# Editing a nanobody against a Ruminococcus thioredoxin family protein

The target is a thioredoxin family protein from Ruminococcus: MQLLFFHGTFCPPCASTQRAAEQYAAETGVPLYTFRCDDVYGGNDMARQNHVRHIPCLILKADDGKELARTACAHTLETLHLALDAAWKGGETQ

The starting binder is this nanobody, numbered sequentially along its chain: EVQLLESGGGEVQPGGSLRLSCAASGFTFSGRLMSWYRQAPGKQREWVSTILIGGLTYYAESVKGRFTISRDNAKNTLYLQMSSLRAEDTAVYYCATTDLKGGTISLGGPFYWGQGTLVTVKP

In silico complex, binder last:
């Protein structure tokens, strides 16, 4: 499992969502990667390649790169569990 | 002490191929994303490609289909296979990685960089 977080400078909800993602990753042990979409280090390109249309965006991927879930809105830790936890069950059974 | 050492650069004709290597030490190689960047004379350093811990790969549009990033965790080595080389690919190529911050792996620094290896594609 790996969690990809796409964020940027002009993104008011990104700070609170990043804090929620960090707590989620610490709880679950899932590696968290963060990508700034408005700098020169490749984050914009990787967002485009993951078809990210809006930030903040979180994408949960299996170890083989299969996308298990995504969510593109502001989150708290609780709402992030609601958005992502079903994908763990779905990924395990499907 | 993170150390990154690039090799495999040289002069090639347009349409040629090169394989760059990056020998890594001083950290758990399999636990980090690894990237290639390049800097052409008089230009800012630009992103080329990234490989994640699980092996997912991403490429700049200018190199997609021509370059292949790979890693060998047993040898602590990152690779960039370059083919169909163009004059625009002339640059110093750098391998790079980041620190972990609070268990988060961030693309965008602080970076550790190698010294670079020069690739020259003759006009």
């Amino acid at each position: 499992m790996q969690l990809l977080f796409f964020h940027g400078t002009f993104c008011p909800p990104c700070a609170s969502t990043q804090r929620a993602a960090e707590q989620y990753a610490a709880e679950t042990g899932v590696p968290l990667y963060t990508f700034r979409c408005d700098d020169v280090y490749g984050g914009n390109d990787m967002a485009r390649q993951n078809h990210v249309r809006h930030i903040p965006c979180l994408i949960l991927k299996a170890d083989d790169g299969k996308e298990l879930a995504r969510t593109a809105c502001a989150h708290t830790l609780e709402t992030l569990h609601l958005a992502l936890d079903a994908a763990w069950k779905g990924g395990e059974t499907q | 002490e993170v150390q990154l050492l690039e090799s495999g650069g040289g002069e090639v004709q347009p349409g040629g191929s090169l394989r760059l290597s990056c020998a890594a030490s001083g950290f758990t190689f399999s636990g980090r994303l690894m990237s290639w960047y390049r800097q052409a004379p008089g230009k800012q350093r630009e992103w080329v490609s990234t490989i994640l811990i699980g092996g997912l790969t991403y490429y700049a549009e200018s190199v997609k289909g021509r370059f292949t990033i790979s890693r060998d965790n047993a040898k602590n080595t990152l690779y960039l296979q370059m083919s169909s080389l163009r004059a625009e690919d002339t640059a110093v190529y750098y391998c790079a990685t980041t620190d972990l911050k609070g268990g988060t792996i961030s693309l965008g620094g602080p970076f550790y960089w190698g010294q670079g290896t020069l690739v020259t594609v003759k006009p």

Every structure and binding outcome here comes from computation, and none has been measured.

1. After S to Y at position 106, in CDR3, is the binder predicted to hold the target more or less avidly? More avidly, it seems. The serine forms a hydrogen bond with target T34. Tyrosine rests against that strand residue instead and reaches a target helix, where it hydrogen-bonds to Q18 and E22. A long ring with a polar tip plausibly suits this spot by engaging both surfaces, even though binder L107 loses touch with target G42. This variant becomes the parent sequence, on which further edits are made.

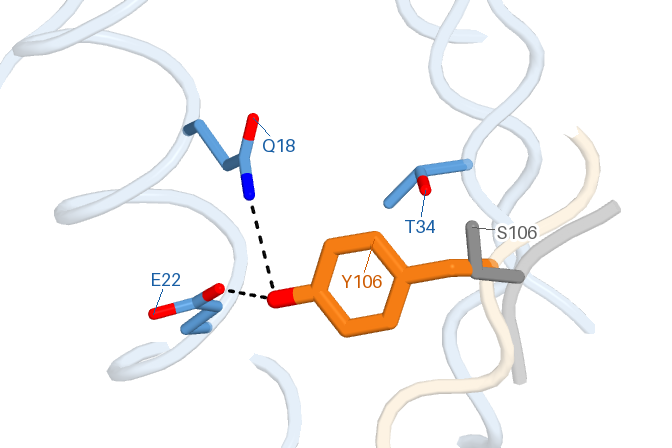
S to Y at position 106 beside target Q18, E22 and T34, with the old side chain gray, the new one orange and target residues blue. The close-ups each come from a single predicted structure, whose polar contacts are dashed; some don't hold up in repeat predictions, and the text doesn't count them.

2. Is G to N at position 103, also in CDR3, predicted to improve on the parent sequence? No, the two are roughly equal. Glycine only grazes target L32. Asparagine lies against target A25 and hydrogen-bonds to the backbone of A25 and G29, while its own backbone pairs with L32. Why no gain? Perhaps the new bonds merely repay the cost of taking polar groups out of water. The edit is set aside.

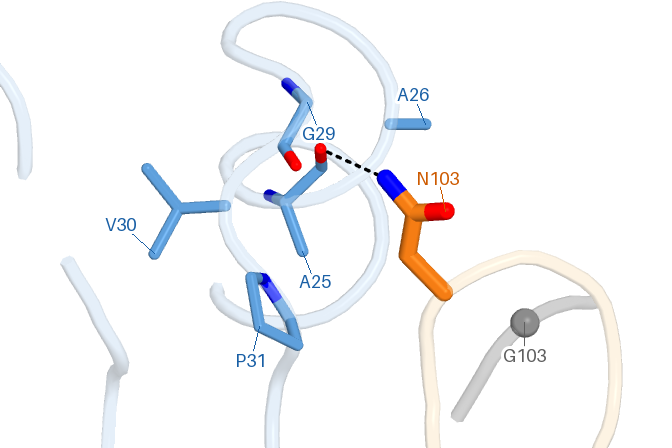
G to N at position 103, with target A25, G29 and their neighbors.

3. In what direction, if any, would L to N at position 33 and L to G at position 107 move predicted binding? Steeply downward. In CDR1, the new N33 still lies against target Y33. In CDR3, L107 pairs its backbone with target T34 and R36 and sets its side chain against F35 and M46, whereas glycine keeps only a backbone bond to R36. Binder I53 also loses its bond to target Y33. Lost hydrophobic packing and a looser loop are likely causes, though the edits cannot be judged separately. Neither is kept.

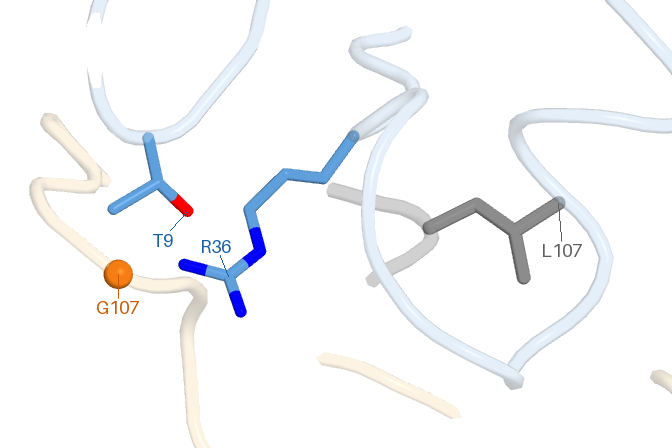
L to G at position 107 near target T9 and R36, with the old binder laid onto the new pose.

4. Does Y to F at position 58, together with L to V at position 107, improve predicted binding? No, it makes it worse. Without its hydroxyl, the CDR2 residue at 58 keeps target M46 but loses N50. Valine at 107 sits along target Y33, T34 and F35, giving up M46 and the backbone bond to R36. Both edits shorten a side chain, so reach may be what is missing. The parent sequence stands.

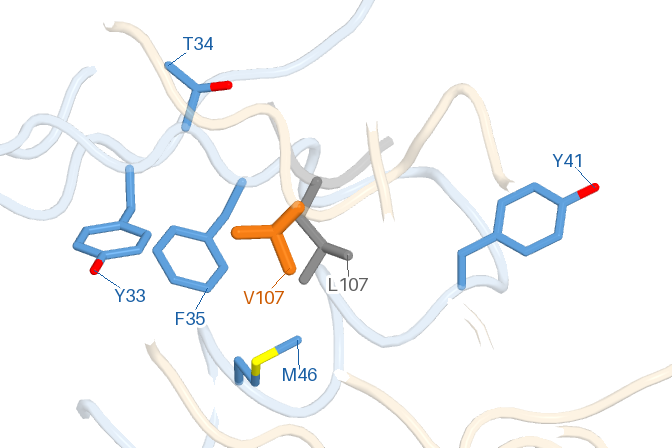
L to V at position 107 among target Y33, T34, F35, Y41 and M46.

5. With K to R at position 101 and G to N at position 103, should we expect tighter or looser binding? Apparently neither; predicted binding looks unchanged. In CDR3, K101 has no lasting contact with the target, and arginine only brushes E22. N103 again meets target A25 and L32, this time bonding to the backbone of A25 and V30. Since asparagine alone is neutral in step 2, exchanging positive residues at 101 seems to add little. The pair is not adopted.

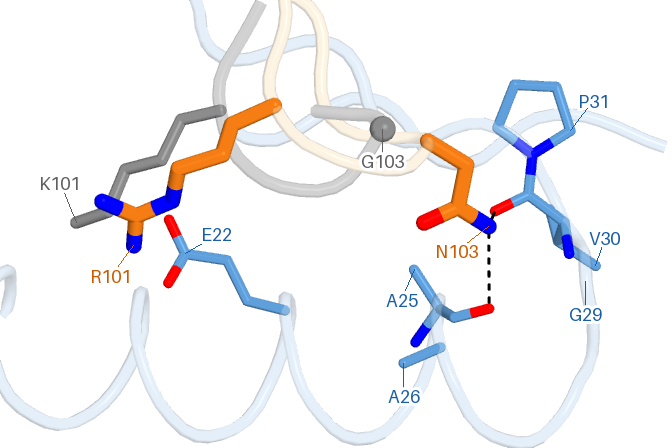
K to R at position 101 and G to N at position 103, with target E22, A25 and V30.

6. Would L to F at position 52, in CDR2, be a predicted improvement? No, a step backward. Leucine leans on target Y33, while phenylalanine spreads across Q2, L4, Y33, F35 and M46, and binder Y58 gains a hydrogen bond to target K61. However, binder L107 loses its hold on target M46. The ring may be competing with a neighbor for the same surface, so a wider footprint need not help. The parent sequence keeps leucine.

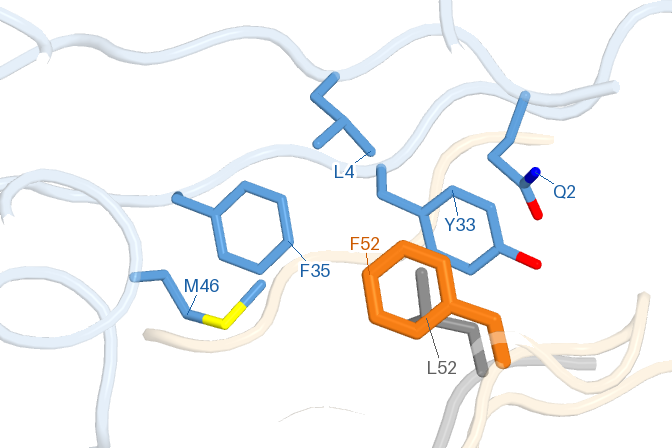
L to F at position 52, with target Q2, L4, Y33, F35 and M46.

7. Which way does predicted binding move with L to E at position 56 and Y to R at position 58? Far downward. In the parent sequence, these CDR2 residues cover the target, L56 at G65 and Y58 at M46 and N50. The variant cannot be placed reliably on the target, so there are no new contacts to read. Putting charges where uncharged side chains pack is a plausible cost, but either edit could be responsible. Both are discarded.

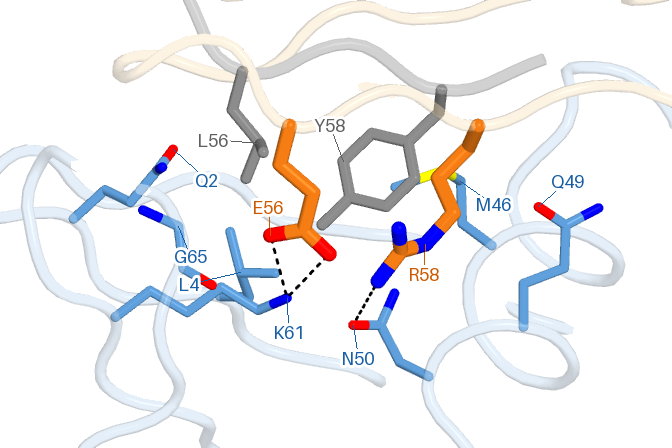
L to E at position 56 and Y to R at position 58, with target M46, N50, K61 and G65.

8. Does I to L at position 105 strengthen the modelled binding? No, it weakens it. Either residue lies on target Y33 and pairs its backbone with L32 and T34, so that CDR3 runs alongside the target strand. The visible loss is nearby, where binder L107 leaves target M46. Isoleucine branches close to the backbone and favors an extended shape, which may help position the rest of the loop. Isoleucine stays.

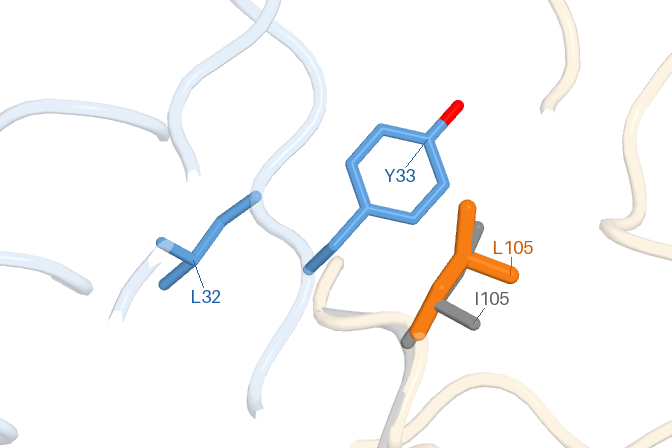
I to L at position 105 beside target L32 and Y33.

9. After Y to L at position 58 and F to V at position 111, is the binder expected to bind more or less avidly? Much less avidly, it seems. Leucine at 58 retains target M46 but not N50. F111, late in CDR3, rests against the ring of target Y41, and valine finds no steady partner. Binder I53, T104 and L107 also lose packing against target Y33, L32 and M46, respectively. Removing both rings appears to loosen the interface widely, and the pair is dropped.

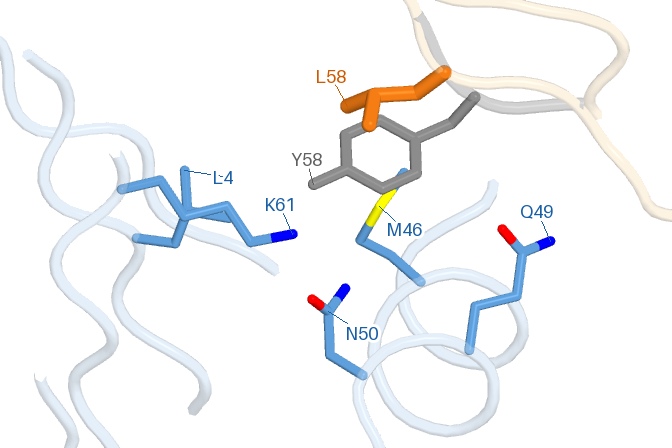
Y to L at position 58, with target L4, M46, Q49, N50 and K61.

10. Is the variant with L to F at position 52 and F to P at position 111 predicted to surpass the parent sequence? No, it falls behind. F52 covers target Q2, L4, Y33 and F35, but proline gives up the contact with target Y41. Binder I53 loses both its packing and its backbone bond with target Y33. Because F52 alone is already unfavorable in this parent sequence, proline's share is unclear. Neither edit goes forward.

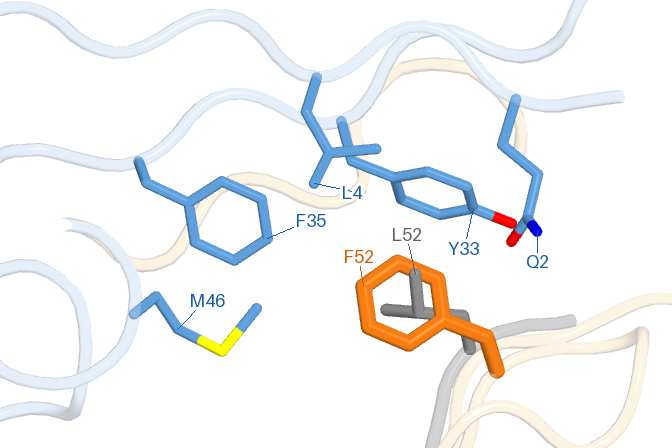
L to F at position 52, shown with target Q2, L4, Y33, F35 and M46.

11. In what direction, if any, would G to L at position 103 shift computed binding? Downward. Where glycine skims target L32, leucine makes a backbone bond with it and touches G29. These contacts alone do not explain the decline. Asparagine, of similar size, is tolerated here, so one inference is that a greasy side chain suits the nearby exposed target backbone poorly, being unable to hydrogen-bond to it. The edit is not kept.

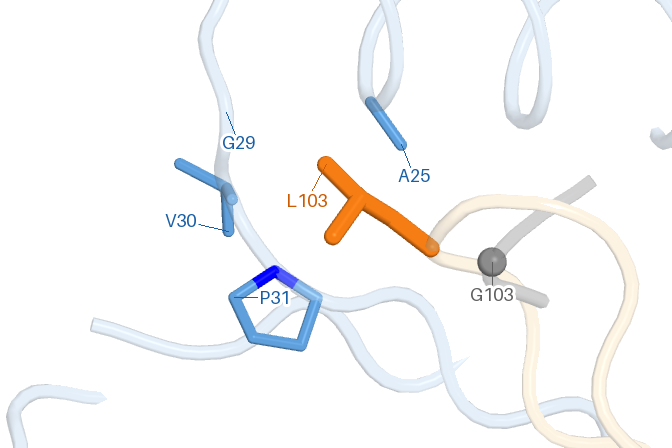
G to L at position 103 near target A25, G29, V30 and P31.

12. Does L to D at position 52 improve predicted binding? No, it makes it far worse. Leucine packs against target Y33, and with aspartate no dependable arrangement of the complex emerges. As this is the only edit, position 52 is clearly sensitive. The likely trouble is burying a negative charge against a largely hydrophobic patch, which offers little to replace the water it must shed. The parent sequence is unchanged.

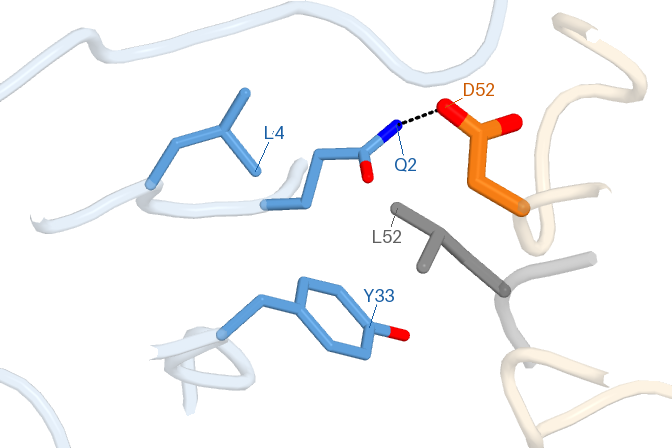
L to D at position 52, with target Q2, L4 and Y33.

13. Following Y to L at position 58 and T to S at position 104, is modelled binding stronger or weaker? Weaker, it seems. L58 touches target F35 and M46 but lacks tyrosine's contact with N50. In CDR3, S104 keeps target L32 and adds a hydrogen bond to T34. Binder E61 and K64 gain bonds to target D45 and Q49, although E61 and D45 bring like charges together. Meanwhile, binder I53 and L107 lose packing on target Y33 and M46. The polar gains apparently fail to cover these costs, and both edits are left behind.

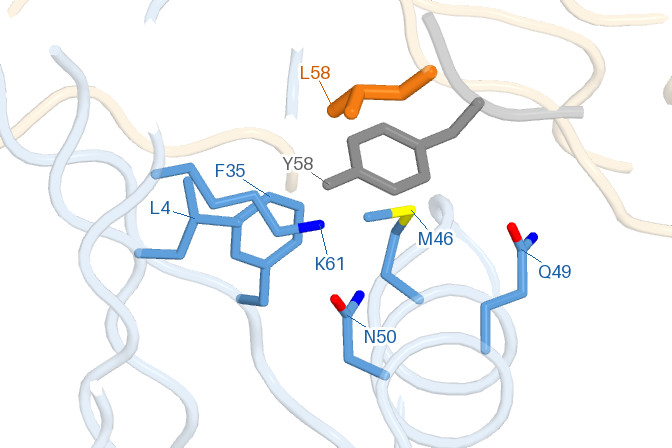
Y to L at position 58 amid target F35, M46, N50 and nearby residues.

14. Would T to A at position 98 with F to P at position 111 count as a predicted improvement? No, a setback. Neither threonine nor alanine at 98, near the base of CDR3, holds on to the target. Proline again forfeits target Y41, and binder I53 stops packing against target Y33. The missing aromatic contact is the simplest explanation, though alanine could affect the loop's shape indirectly. We stay with the parent sequence.

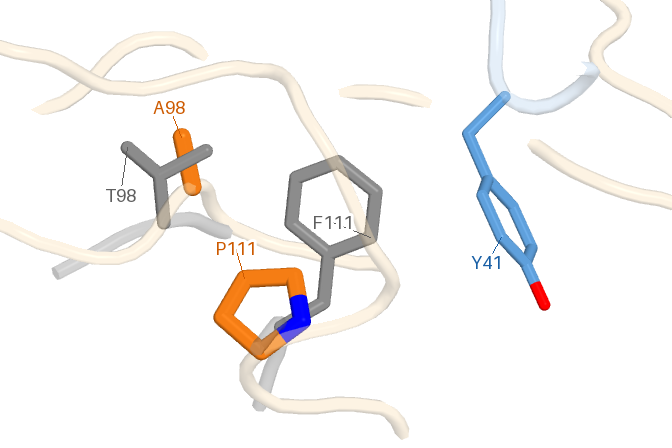
T to A at position 98 and F to P at position 111, with target Y41.

15. Where do L to V at position 52 and I to V at position 105 take predicted binding? Sharply downward. Binder L52 and I105 both press on target Y33, from different loops, and the variant yields no trustworthy placement to compare. Each edit removes just one carbon, but trimming both may leave that tyrosine poorly enclosed. Their separate effects are unknown, and neither is retained.

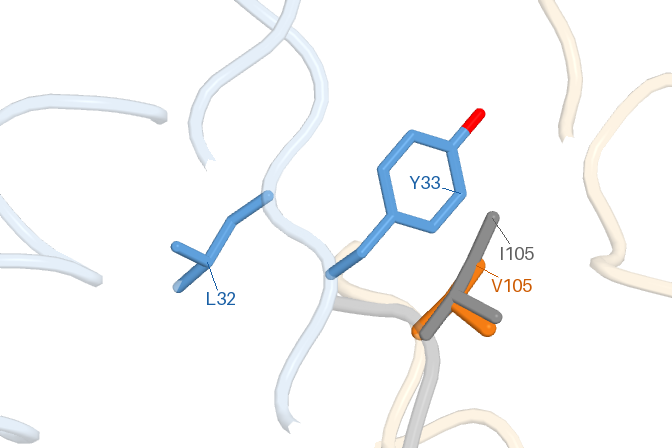
I to V at position 105 beside target L32 and Y33.

16. Does G to N at position 103, joined by L to H at position 107, improve predicted binding? Yes. N103 makes the contacts with target A25, V30 and L32 seen in step 5. Histidine preserves leucine's backbone bonds to target T34 and R36 and its packing on F35 and M46, and it also reaches Y41. Since N103 alone is neutral, the gain probably depends on histidine, whose flat ring may suit these aromatic neighbors, though asparagine could be cooperating. Both edits enter the parent sequence.

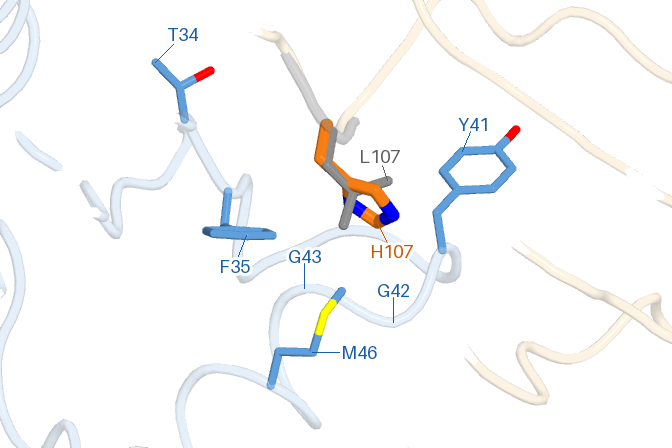
L to H at position 107, with target T34, F35, Y41, G42 and M46.

17. After L to I at position 56, is the binder predicted to bind more or less avidly? Apparently neither. Isoleucine keeps leucine's contact with target G65 and adds K61, while binder I53 trades packing on target Y33 for P31. This part of CDR2 seems to accept either hydrophobic shape. The parent sequence retains L56.

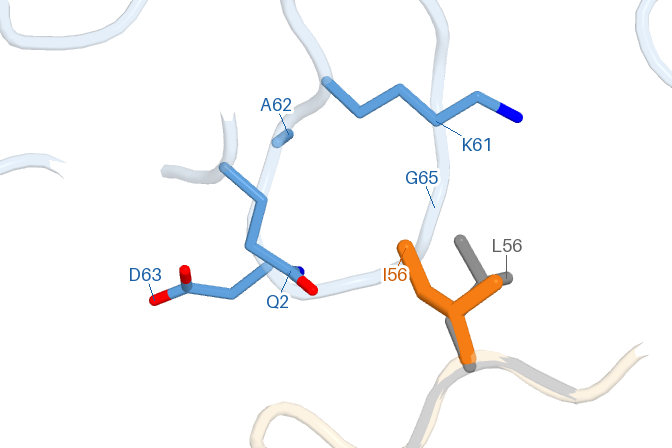
L to I at position 56 near target Q2, K61, D63 and G65.

18. Is L to F at position 52, combined with G to S at position 54, predicted to better the parent sequence? Yes, it is an improvement. F52 extends from target Y33 to Q2, L4, F35 and M46. Glycine at 54 scarcely meets target Y33 and D63, whereas serine rests on D63 and hydrogen-bonds to Q2. Binder Y58 and K64 gain bonds to target K61 and Q49. Binder H107 gains target G42 but loses its backbone bond to R36, and binder T50 and Y58 lose packing on target M46 and Q49. Why the contrast with step 6? Serine may help seat the ring, or the parent sequence, now carrying N103 and H107, may accommodate it better; no variant separates these possibilities. Both edits are kept.

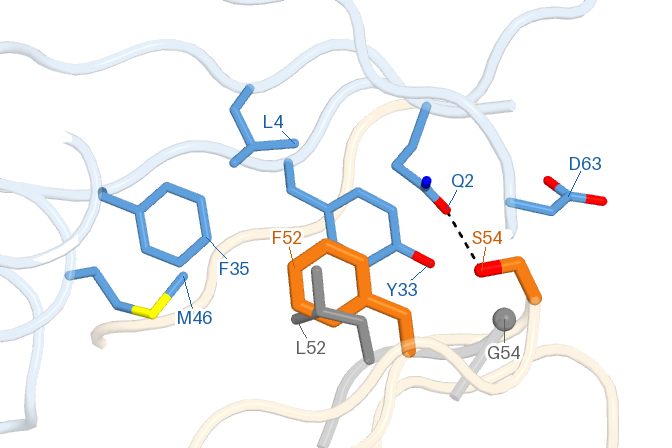
L to F at position 52 and G to S at position 54, with target Q2, L4, Y33, F35, M46 and D63.

The best design overall carries F52, S54, N103, Y106 and H107. Its interface is confidently modelled, and it is predicted to bind far better than the starting nanobody.

Its sequence is: EVQLLESGGGEVQPGGSLRLSCAASGFTFSGRLMSWYRQAPGKQREWVSTIFISGLTYYAESVKGRFTISRDNAKNTLYLQMSSLRAEDTAVYYCATTDLKGNTIYHGGPFYWGQGTLVTVKP

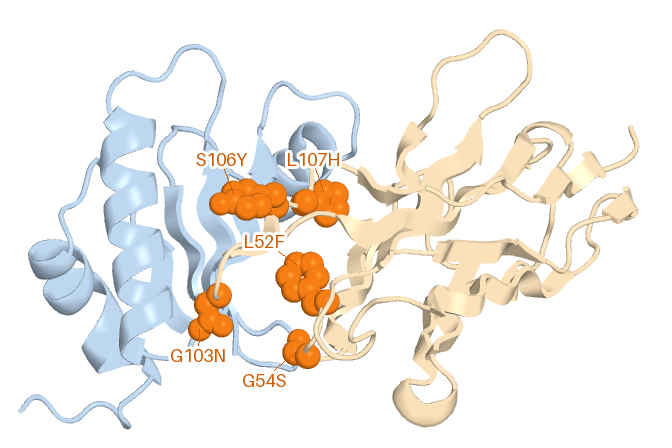
The whole final complex, with the target pale blue, the binder pale orange and the side chains that differ from the start as orange spheres.

What, then, does this target want from a binder? The predictions favor a CDR3 that pairs its backbone with the target strand at L32 and T34. Along that loop they prefer isoleucine at 105, tyrosine at 106 and a substantial side chain at 107 against target F35, with histidine faring best in the company of N103. Binder Y106 still packs against target T34 in the final model, although its earlier hydrogen bonds to the helix no longer appear. Position 103 accepts glycine or asparagine more readily than leucine.

The predictions also favor hydrophobic cover for target Y33, supplied by binder positions 33, 52 and 105, with phenylalanine at 52 succeeding only in the design that also has S54, N103 and H107. Target Y41 and M46 are met by aromatic side chains: the unedited framework residues Y37 and W47, along with Y58 and F111. Every variant replacing either of those last two fares worse, though always with a second edit present. The changes to avoid, by these predictions, are a negative charge at 52, charges at 56 and 58 together, and combinations that shrink the side chains packing around target Y33, F35, Y41 and M46.